An arginine on one of the target's helices stands out at this site, with several residues of the antibody's light chain gathered around it. The target is a DUF86 domain-containing protein from unclassified Candidatus Micrarchaeota, and the binder is an antibody Fv. Every structure and binding outcome here comes from computation, with nothing measured in the laboratory.

Target sequence: MDEFQSTANRIRKYFEDLEEYRGLSLDEKRDYYAASMVVFSIINESLMCSELFMAKKHFGAPSTYKEMIDALAQKGIVEQGLAGRMKVLITLRNMISHEYGEIKPKDIVGLIRKIDVAREFVSALAKKY

Starting design: VH: DVQLQESGPGLVKPSQSLSLTCSVTGYSITSGYYWNWIRQFPGNKLEWMGYINKYGQTEYNPSLKNRVSITRDTSKNQFFLKLNSVTAEDTARYYCTRRHRAIMYWGQGTLVTVSA VL: DIVMTQSQKFMSTSVGDRVSITCKASQNYLLSVAWYQQKPGQSPKLLIYSVDDRHTGVPDRFTGSGSGTDFTLTINNMKSEDLADYFCQQRINGIATFGAGTKLELK

A model of the two together, with the target as the first chain:
């Protein structure tokens, strides 16, 4: 099984896991830590898909993920609007990973509402891979 | 063992509301994640109608155009279906189900006929 | 909305055959597909979830496969007890949709 397909399958399974957290307030620390891990994994694995795509298509090796997303948009692989929304997800993932302030359950709930962008992004890559 | 049993009128007149009860034994509806209503039409087509989760939050099939509501009574360990403005096309066998992750447990189903 | 299409309403088969029932999704959305078996007078029974995971107690002659938009339930060494209706199902963001079903019949 090629690495792109394996990565996409892991993302699919993370989205299955995420279904158990949709619509919840996530007030308990165990719940929002688990939901955060799933959402973080979805974003990271989606970025892995973009890396694999760039390598297969010989599109170069940009130094940041946001530059990689821009390159995919320039090449017509993803639409500009989708690229922009994916870059917002990267920003939100970075905030979760860093100490910009205390991450609250409502921030994770908000991120869950936006995570379908990653599904759209990976699906667009898979269509042209 | 968890058991789900549907109950309610088997005959409903057009334009009225269909109301069904799912009685759950062996498991608390506040402990499970998703409590669904699914119907099966003549010809065997299945349609998911909606769920109420263990916290009382609901989600509905958009195709039912706000005709559907799902509620619960945690003290009786029951959840309910209400479908408004029924027509003959709502004639179906109605199932209540419990879903945990990808695993679904089904009741026996109850036939509801919409006829004058 | 995601439409799940089972193009074959009926399939004729014989005991011992390898049978493949197909389901096509209207979009490639990284879908996780389940398969249900329903015998006359019974509630649907889960066979396969998450594309290729067998539910507890399901014989290993039942296998699921697929990706993208194309999903398959395969029955190896078909038995008379496998004569039933088979439905594919997906769920995304809490909303579930089913295929219209495929009925297995004896030749």
């Amino acid at each position: 099984m090629d690495e792109f397909q394996s990565t996409a399958n892991r993302i699919r399974k993370y989205f299955e896991d995420l279904e158990e957290y949709r619509g919840l307030s996530l007030d308990e620390k165990r719940d929002y830590y688990a939901a955060s891990m799933v959402v973080f994994s979805i974003i990271n694995e989606s970025l892995m898909c973009s890396e694999l795509f760039m390598a297969k298509k010989h599109f170069g090796a940009p130094s940041t993920y946001k530059e990689m997303i821009d390159a995919l948009a320039q090449k017509g692989i993803v639409e500009q609007g989708l690229a922009g929304r994916m870059k917002v997800l990267i920003t939100l993932r970075n905030m979760i990973s860093h100490e910009y302030g205390e991450i609250k359950p409502k921030d994770i709930v908000g991120l869950i509402r936006k995570i379908d962008v990653a599904r759209e992004f990976v699906s667009a890559l898979a269509k042209k891979y | 063992d968890v058991q789900l049993q549907e109950s309610g009128p088997g005959l409903v007149k057009p334009s009225q509301s269909l109301s069904l009860t799912c009685s759950v034994t062996g498991y608390s509806i506040t402990s499970g994640y998703y409590w669904n209503w699914i119907r099966q039409f003549p010809g065997n087509k299945l349609e998911w109608m909606g769920y109420i989760n263990k916290y009382g939050q609901t989600e509905y099939n958009p195709s039912l155009k706000n005709r559907v509501s799902i509620t619960r009574d945690t003290s009786k360990n029951q959840f309910f279906l209400k479908l408004n403005s029924v027509t003959a096309e709502d004639t179906a066998r109605y199932y209540c189900t419990r879903r945990h992750r990808a695993i679904m447990y089904w009741g026996q189903g109850t036939l509801v006929t919409v006829s004058a | 909305d995601i439409v799940m299409t089972q193009s074959q309403k009926f399939m004729s088969t014989s005991v011992g055959d390898r049978v493949s029932i197909t389901c096509k999704a209207s979009q490639n959305y990284l879908l996780s597909v389940a398969w249900y078996q329903q015998k006359p007078g019974q509630s649907p029974k889960l066979l396969i979830y998450s594309v290729d995971d067998r539910h507890t107690g399901v014989p290993d002659r039942f296998t699921g496969s697929g990706s993208g938009t194309d999903f398959t339930l395969t029955i190896n060494n078909m038995k008379s007890e496998d004569l039933a209706d088979y439905f594919c199902q997906q769920r995304i963001n809490g909303i579930a949709t089913f295929g219209a079903g495929t009925k297995l019949e004896l030749k």

Numbering runs sequentially along each chain. Binder residues are marked heavy or light, and the rest, including that arginine, Arg119, belong to the target. Each variant is compared with the working design, the best so far.

## Heavy Arg99 to Ser

Heavy Arg99, in CDR-H3, has no steady contact with the target. What happens when it becomes Ser?

Prediction: Binding is essentially unchanged. Ser makes no lasting contact either, so the long, charged side chain seems to contribute little at this stage. The working design keeps Arg.

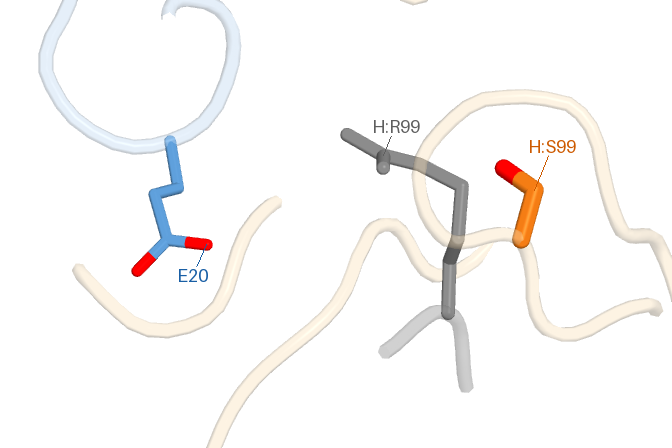
Heavy Arg99 to Ser near Glu20, with the old side chain in gray, the new one in orange and target residues in blue. In every panel, a dashed line is a polar contact in that particular model; a bond that most other predictions lack is treated as absent in the text.

## Light Ser50 to His

Light Ser50, in CDR-L2, hydrogen-bonds to Arg12 and Glu16 and also engages Arg12 through its backbone. How does His fare here?

Prediction: The variant binds more weakly, and Ser stays. His rests against Glu16 without those hydrogen bonds, and light Val51 loses touch with Arg12. New contacts elsewhere, including a salt bridge from light Arg91 to Glu16, do not compensate. The ring is probably too large for this polar niche.

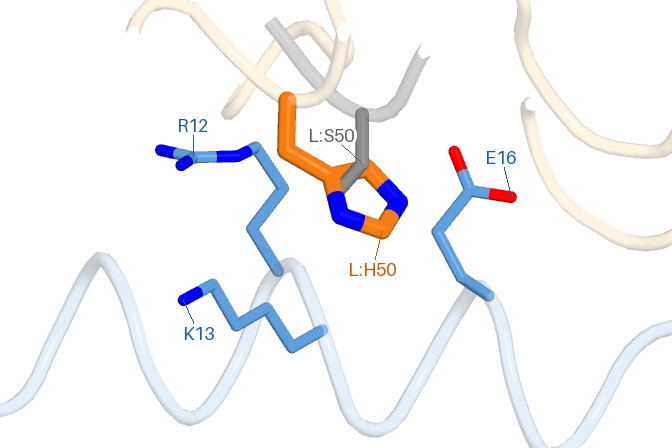
Light Ser50 to His, with Arg12, Lys13 and Glu16.

## Heavy Tyr34 to Leu

In CDR-H1, heavy Tyr34 forms a hydrogen bond with the backbone of Glu19. What does Leu do in its place?

Prediction: Binding is improved, and Leu joins the working design. It has no steady target contact itself, but light Asn93 gains a hydrogen bond to Arg119. Releasing the tyrosine's bond may let the antibody settle differently, though the contacts explain the gain only in part.

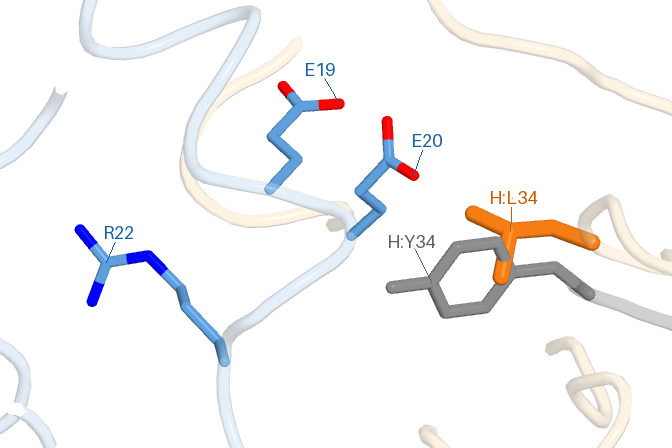
Heavy Tyr34 to Leu, with Glu19, Glu20 and Arg22.

## Light Tyr29 to Phe

Light Tyr29, in CDR-L1, lies against Arg119 and hydrogen-bonds to it through its backbone. What follows when Phe removes the hydroxyl?

Prediction: The substitution is tolerated, with no clear gain, so Tyr remains. Phe preserves both interactions, and heavy Arg101 picks up a salt bridge with Glu20. The hydroxyl appears dispensable.

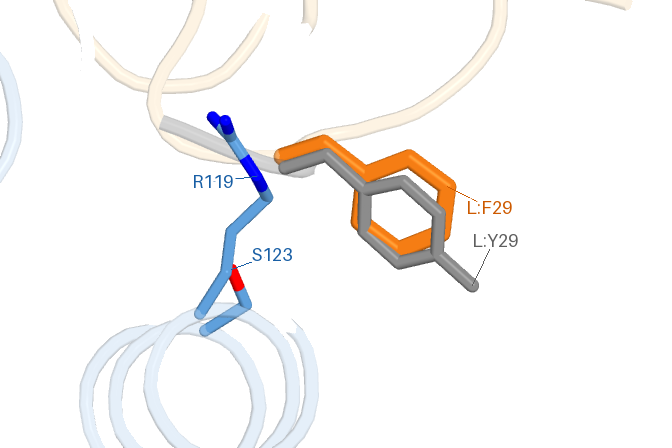
Light Tyr29 to Phe, with Arg119 and Ser123.

## Light Tyr29 to Thr

What if the same light Tyr29, with its ring against Arg119, becomes the short, branched Thr?

Prediction: Affinity is lower, and the variant is set aside. The backbone bond survives, but the packing against Arg119 goes, as does a hydrogen bond from light Ser50 to Arg12. The heavy chain's new contacts with Glu28 and Asp31 do not make up for this. Branching close to the backbone may sit poorly in this loop.

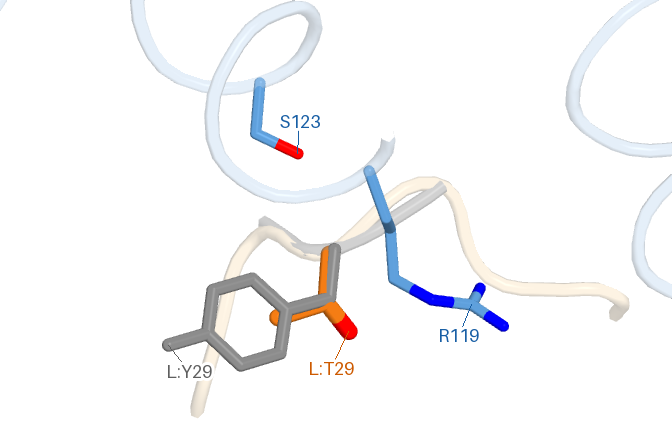
Light Tyr29 to Thr, with Arg119 and Ser123.

## Light Ser32 to Gly

Light Ser32, in CDR-L1, nestles against Glu16 and hydrogen-bonds to it. What is the effect of Gly, which has no side chain?

Prediction: Binding is reduced, so Ser is retained. Gly only grazes Arg12 and Glu16, and light Asn93 loses its bond to Arg119, although heavy Arg101 pairs with Glu20. A small hydroxyl group seems well matched to the carboxylate of Glu16.

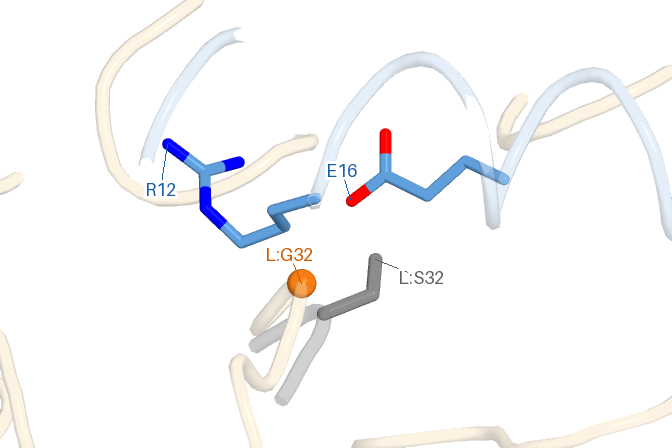
Light Ser32 to Gly, with Arg12 and Glu16.

## Heavy Tyr55 to Gly

Heavy Tyr55, in CDR-H2, packs against Leu24 in a target loop. How does the design respond to Gly here?

Prediction: The variant binds more tightly and becomes the working design. Gly hardly reaches Leu24, but heavy Lys54 now packs there and forms a salt bridge with Asp31, while heavy Asn53 hydrogen-bonds to the backbone of Arg22. Removing the ring probably gives these neighbors the room or flexibility to approach the target.

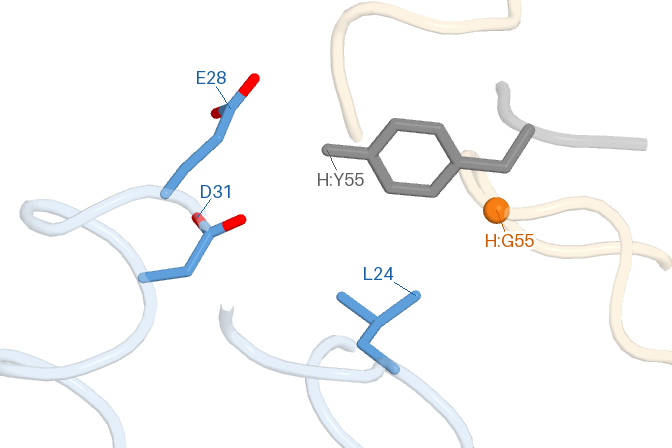
Heavy Tyr55 to Gly, with Leu24, Glu28 and Asp31.

## Light Leu30 to Lys

Light Leu30, in CDR-L1, sits against Ile11, Val122 and Arg119, and its backbone hydrogen-bonds to Arg119. What comes of placing Lys there?

Prediction: The substitution is severely damaging and is dropped. No reliable bound arrangement emerges, so its contacts cannot be read. A positive charge is plausibly unwelcome on a hydrophobic patch bordered by arginine.

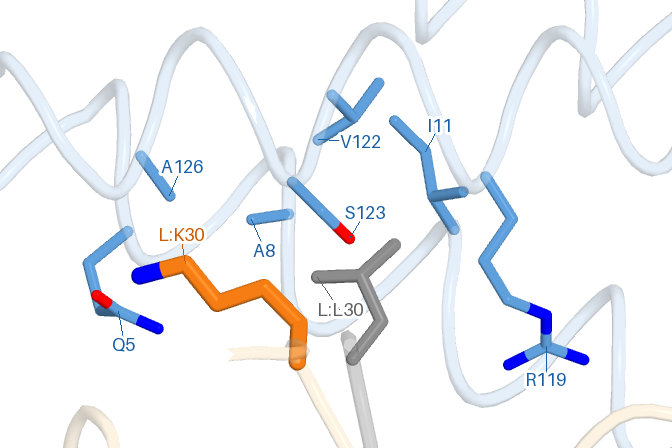
Light Leu30 to Lys, overlaid on the earlier design's pose, with Ile11, Arg119, Val122 and nearby target residues.

## Light Ile92 to Val

From CDR-L3, light Ile92 also leans on Arg119. How does Val, one carbon smaller, compare?

Prediction: Affinity is about the same, and Ile stays. Val still packs against Arg119, suggesting that either branched hydrophobic side chain can serve.

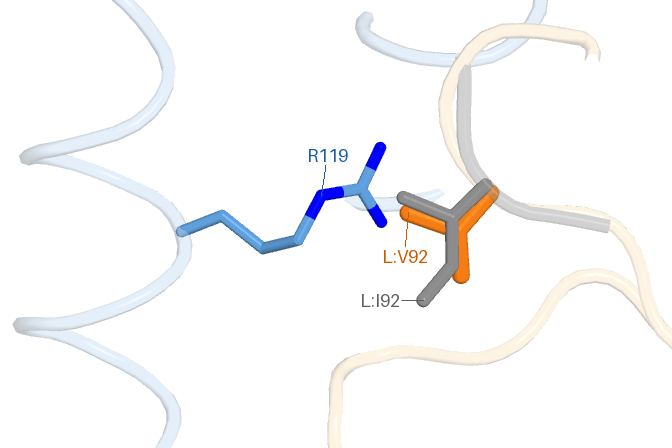
Light Ile92 to Val, with Arg119.

## Light Tyr29 to Glu

In the current working design, light Tyr29 rests on both Arg119 and Glu120. What does an acidic Glu do here?

Prediction: The change is tolerated but is not carried forward. Glu makes a backbone hydrogen bond to Arg119 without the ring's packing, and heavy Lys54 gains a salt bridge with Glu28. Lost packing alone is therefore unlikely to explain the Thr result, although the two variants come from different working designs.

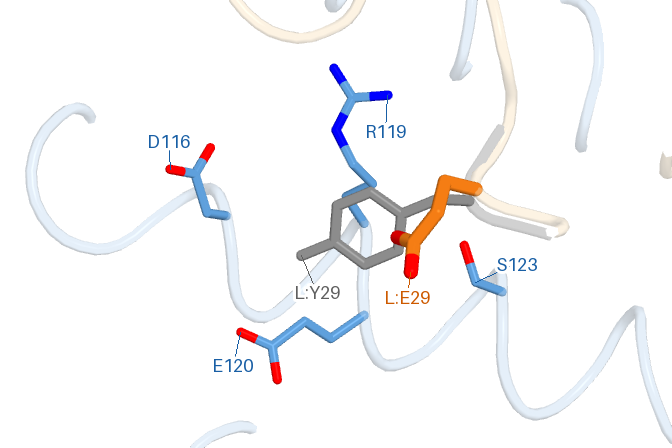
Light Tyr29 to Glu, with Asp116, Arg119, Glu120 and Ser123.

## Light Ser50 to Lys

Light Ser50 bridges Arg12 and Glu16 with hydrogen bonds. What happens with a long, positive Lys instead?

Prediction: The variant binds far more weakly and is discarded. Lys packs against Lys13 and Glu16 and forms a salt bridge with Asp17, but the serine's bonds are gone. Light Leu30 also loses its hold on Arg119, bonding to Ser123 instead. The long side chain apparently shifts the light chain, at a cost that the new contacts cannot repay.

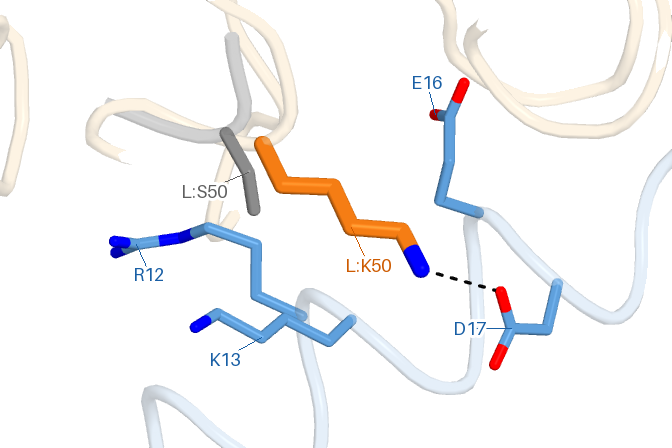
Light Ser50 to Lys, with Arg12, Lys13, Glu16 and Asp17.

## Heavy Leu34 to Phe

Heavy Leu34 only brushes Glu19 and Glu20. What does the aromatic Phe bring?

Prediction: Binding is little changed, and Leu is kept. Phe packs against both glutamates and heavy Arg101 pairs with Glu20, while the hydrogen bonds from heavy Asn53 to Arg22 and light Gly94 to Glu19 disappear. Since a ring is acceptable here, the original tyrosine's drawback may lie in its hydroxyl.

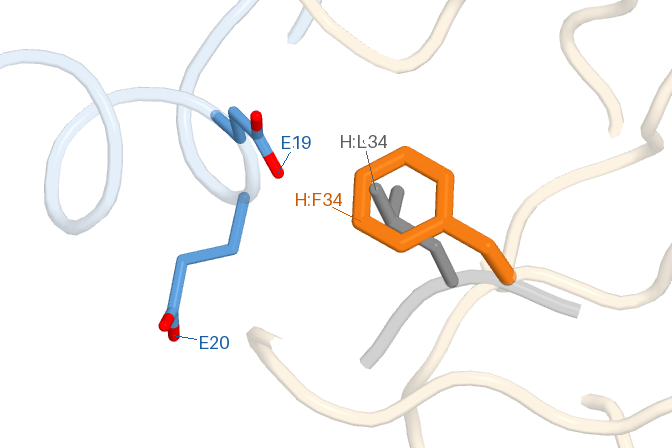
Heavy Leu34 to Phe, with Glu19 and Glu20.

## Light Leu30 to Ser

Light Leu30 covers the surface formed by Ile11, Arg119 and Val122. How does a small, polar Ser fare?

Prediction: Affinity is lower, so Leu remains. Ser makes only glancing contact with Arg12, Arg119 and Ser123, and the backbone bond to Arg119 is lost. It is probably too short and polar to cover the hydrophobic patch.

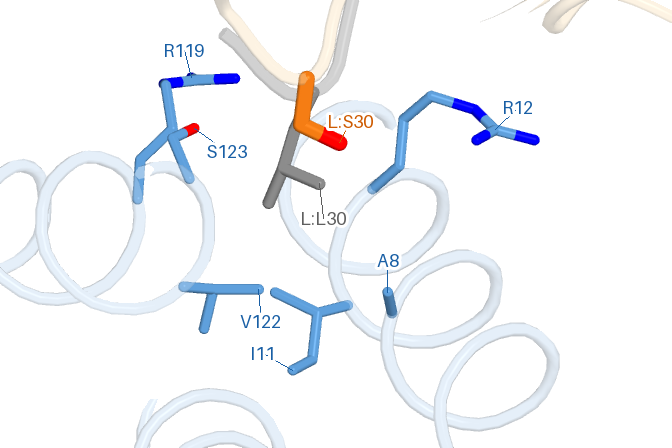
Light Leu30 to Ser, with Ile11, Arg12, Arg119, Val122 and Ser123.

## Light Leu30 to Asp

Asp resembles Leu in shape but is negatively charged. What happens when it replaces light Leu30 against Ile11, Arg119 and Val122?

Prediction: Binding is sharply reduced, and the variant is not kept. Asp scarcely meets Arg12 and Ser123 and forms no salt bridge with either nearby arginine. Light Val51 also comes away from Arg12. With Lys and Asp both faring worse than Ser, this patch seems to reject charge of either sign.

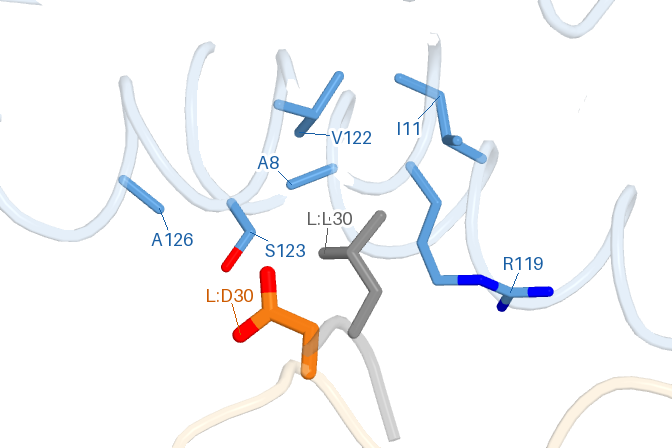
Light Leu30 to Asp, with Ile11, Arg119, Val122 and nearby target residues.

## Light Ser32 to Arg

Light Ser32 touches Glu16 and shares a hydrogen bond with it. What is the result of putting Arg opposite that acid?

Prediction: Affinity is much lower, and Ser stays. The modelling finds no dependable pose. Arg could pair with Glu16 in principle, but it likely lacks room and brings positive charge close to Arg12 and Lys13.

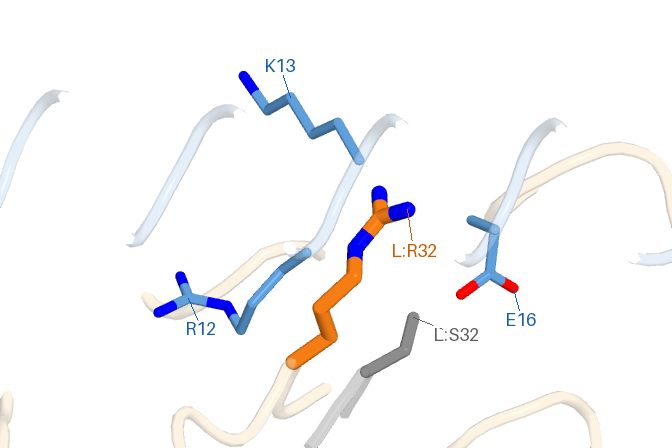
Light Ser32 to Arg, with Arg12, Lys13 and Glu16.

## Heavy Gln57 to His

Heavy Gln57, in CDR-H2, now rests against Gly23. How does His compare?

Prediction: Binding stays at about the same level, so Gln is retained. His lies against Gly23 too, although light Val51 loses its packing on Arg12. This contact does not appear to need one particular side chain.

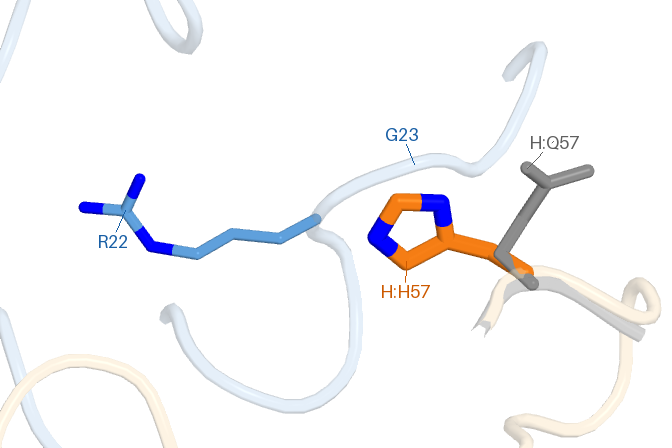
Heavy Gln57 to His, with Arg22 and Gly23.

## Light Ser50 to Trp

What happens when light Ser50, hydrogen-bonded to Arg12 and Glu16, gives way to Trp?

Prediction: The substitution is strongly damaging and is left behind. Trp packs against Lys13 and hydrogen-bonds to Glu16, but the bonds to Arg12 vanish. Light Ser32 and light Val51 lose their packing, and light Asp53 loses its salt bridge with Lys13. Despite new heavy-chain salt bridges, bulk here again seems to unseat the light chain.

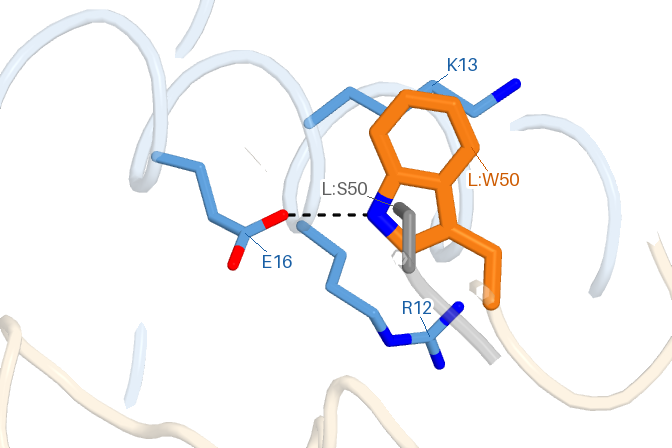
Light Ser50 to Trp, with Arg12, Lys13 and Glu16.

## What the target wants

The best design carries two substitutions, heavy Tyr34 to Leu and heavy Tyr55 to Gly, and is predicted to bind far more tightly than the starting design.

Final design: VH: DVQLQESGPGLVKPSQSLSLTCSVTGYSITSGYLWNWIRQFPGNKLEWMGYINKGGQTEYNPSLKNRVSITRDTSKNQFFLKLNSVTAEDTARYYCTRRHRAIMYWGQGTLVTVSA VL: DIVMTQSQKFMSTSVGDRVSITCKASQNYLLSVAWYQQKPGQSPKLLIYSVDDRHTGVPDRFTGSGSGTDFTLTINNMKSEDLADYFCQQRINGIATFGAGTKLELK

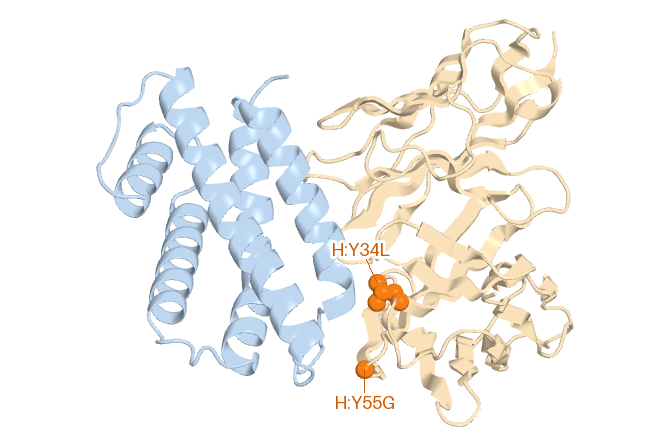
The whole final complex, with the target in pale blue, the binder in pale orange and the side chains that differ from the start as orange spheres.

The predictions favor a light chain held close to the target's helices. Light position 30 needs a hydrophobic side chain, here Leu, against Ile11, Arg119 and Val122. Light positions 32 and 50 favor small, hydrogen-bonding serines, both facing Glu16 and the latter also engaging Arg12. Around Arg119 there is more freedom: light 92 accepts Ile or Val, and light 29 accepts Tyr, Phe or Glu.

Polar contacts surround this core in the final model. Light Asn93 bonds to Arg22, Asp116 and Arg119, and salt bridges join light Asp53 to Lys13, heavy Arg101 to Asp17, and both light Arg91 and heavy Arg99 to Glu19. Their individual worth in this design is untested.

On the heavy chain, the predictions favor nonpolar Leu or Phe at position 34, and Gly at 55, which appears to let heavy Asn53 and Lys54 reach Arg22, Leu24 and Asp31. Heavy 57 takes Gln or His. The choices to avoid are charged or small polar residues at light 30, large side chains at light 32 or 50, Gly at light 32 and Thr at light 29. A new salt bridge is not predicted to help when it comes at the expense of the light chain's close fit.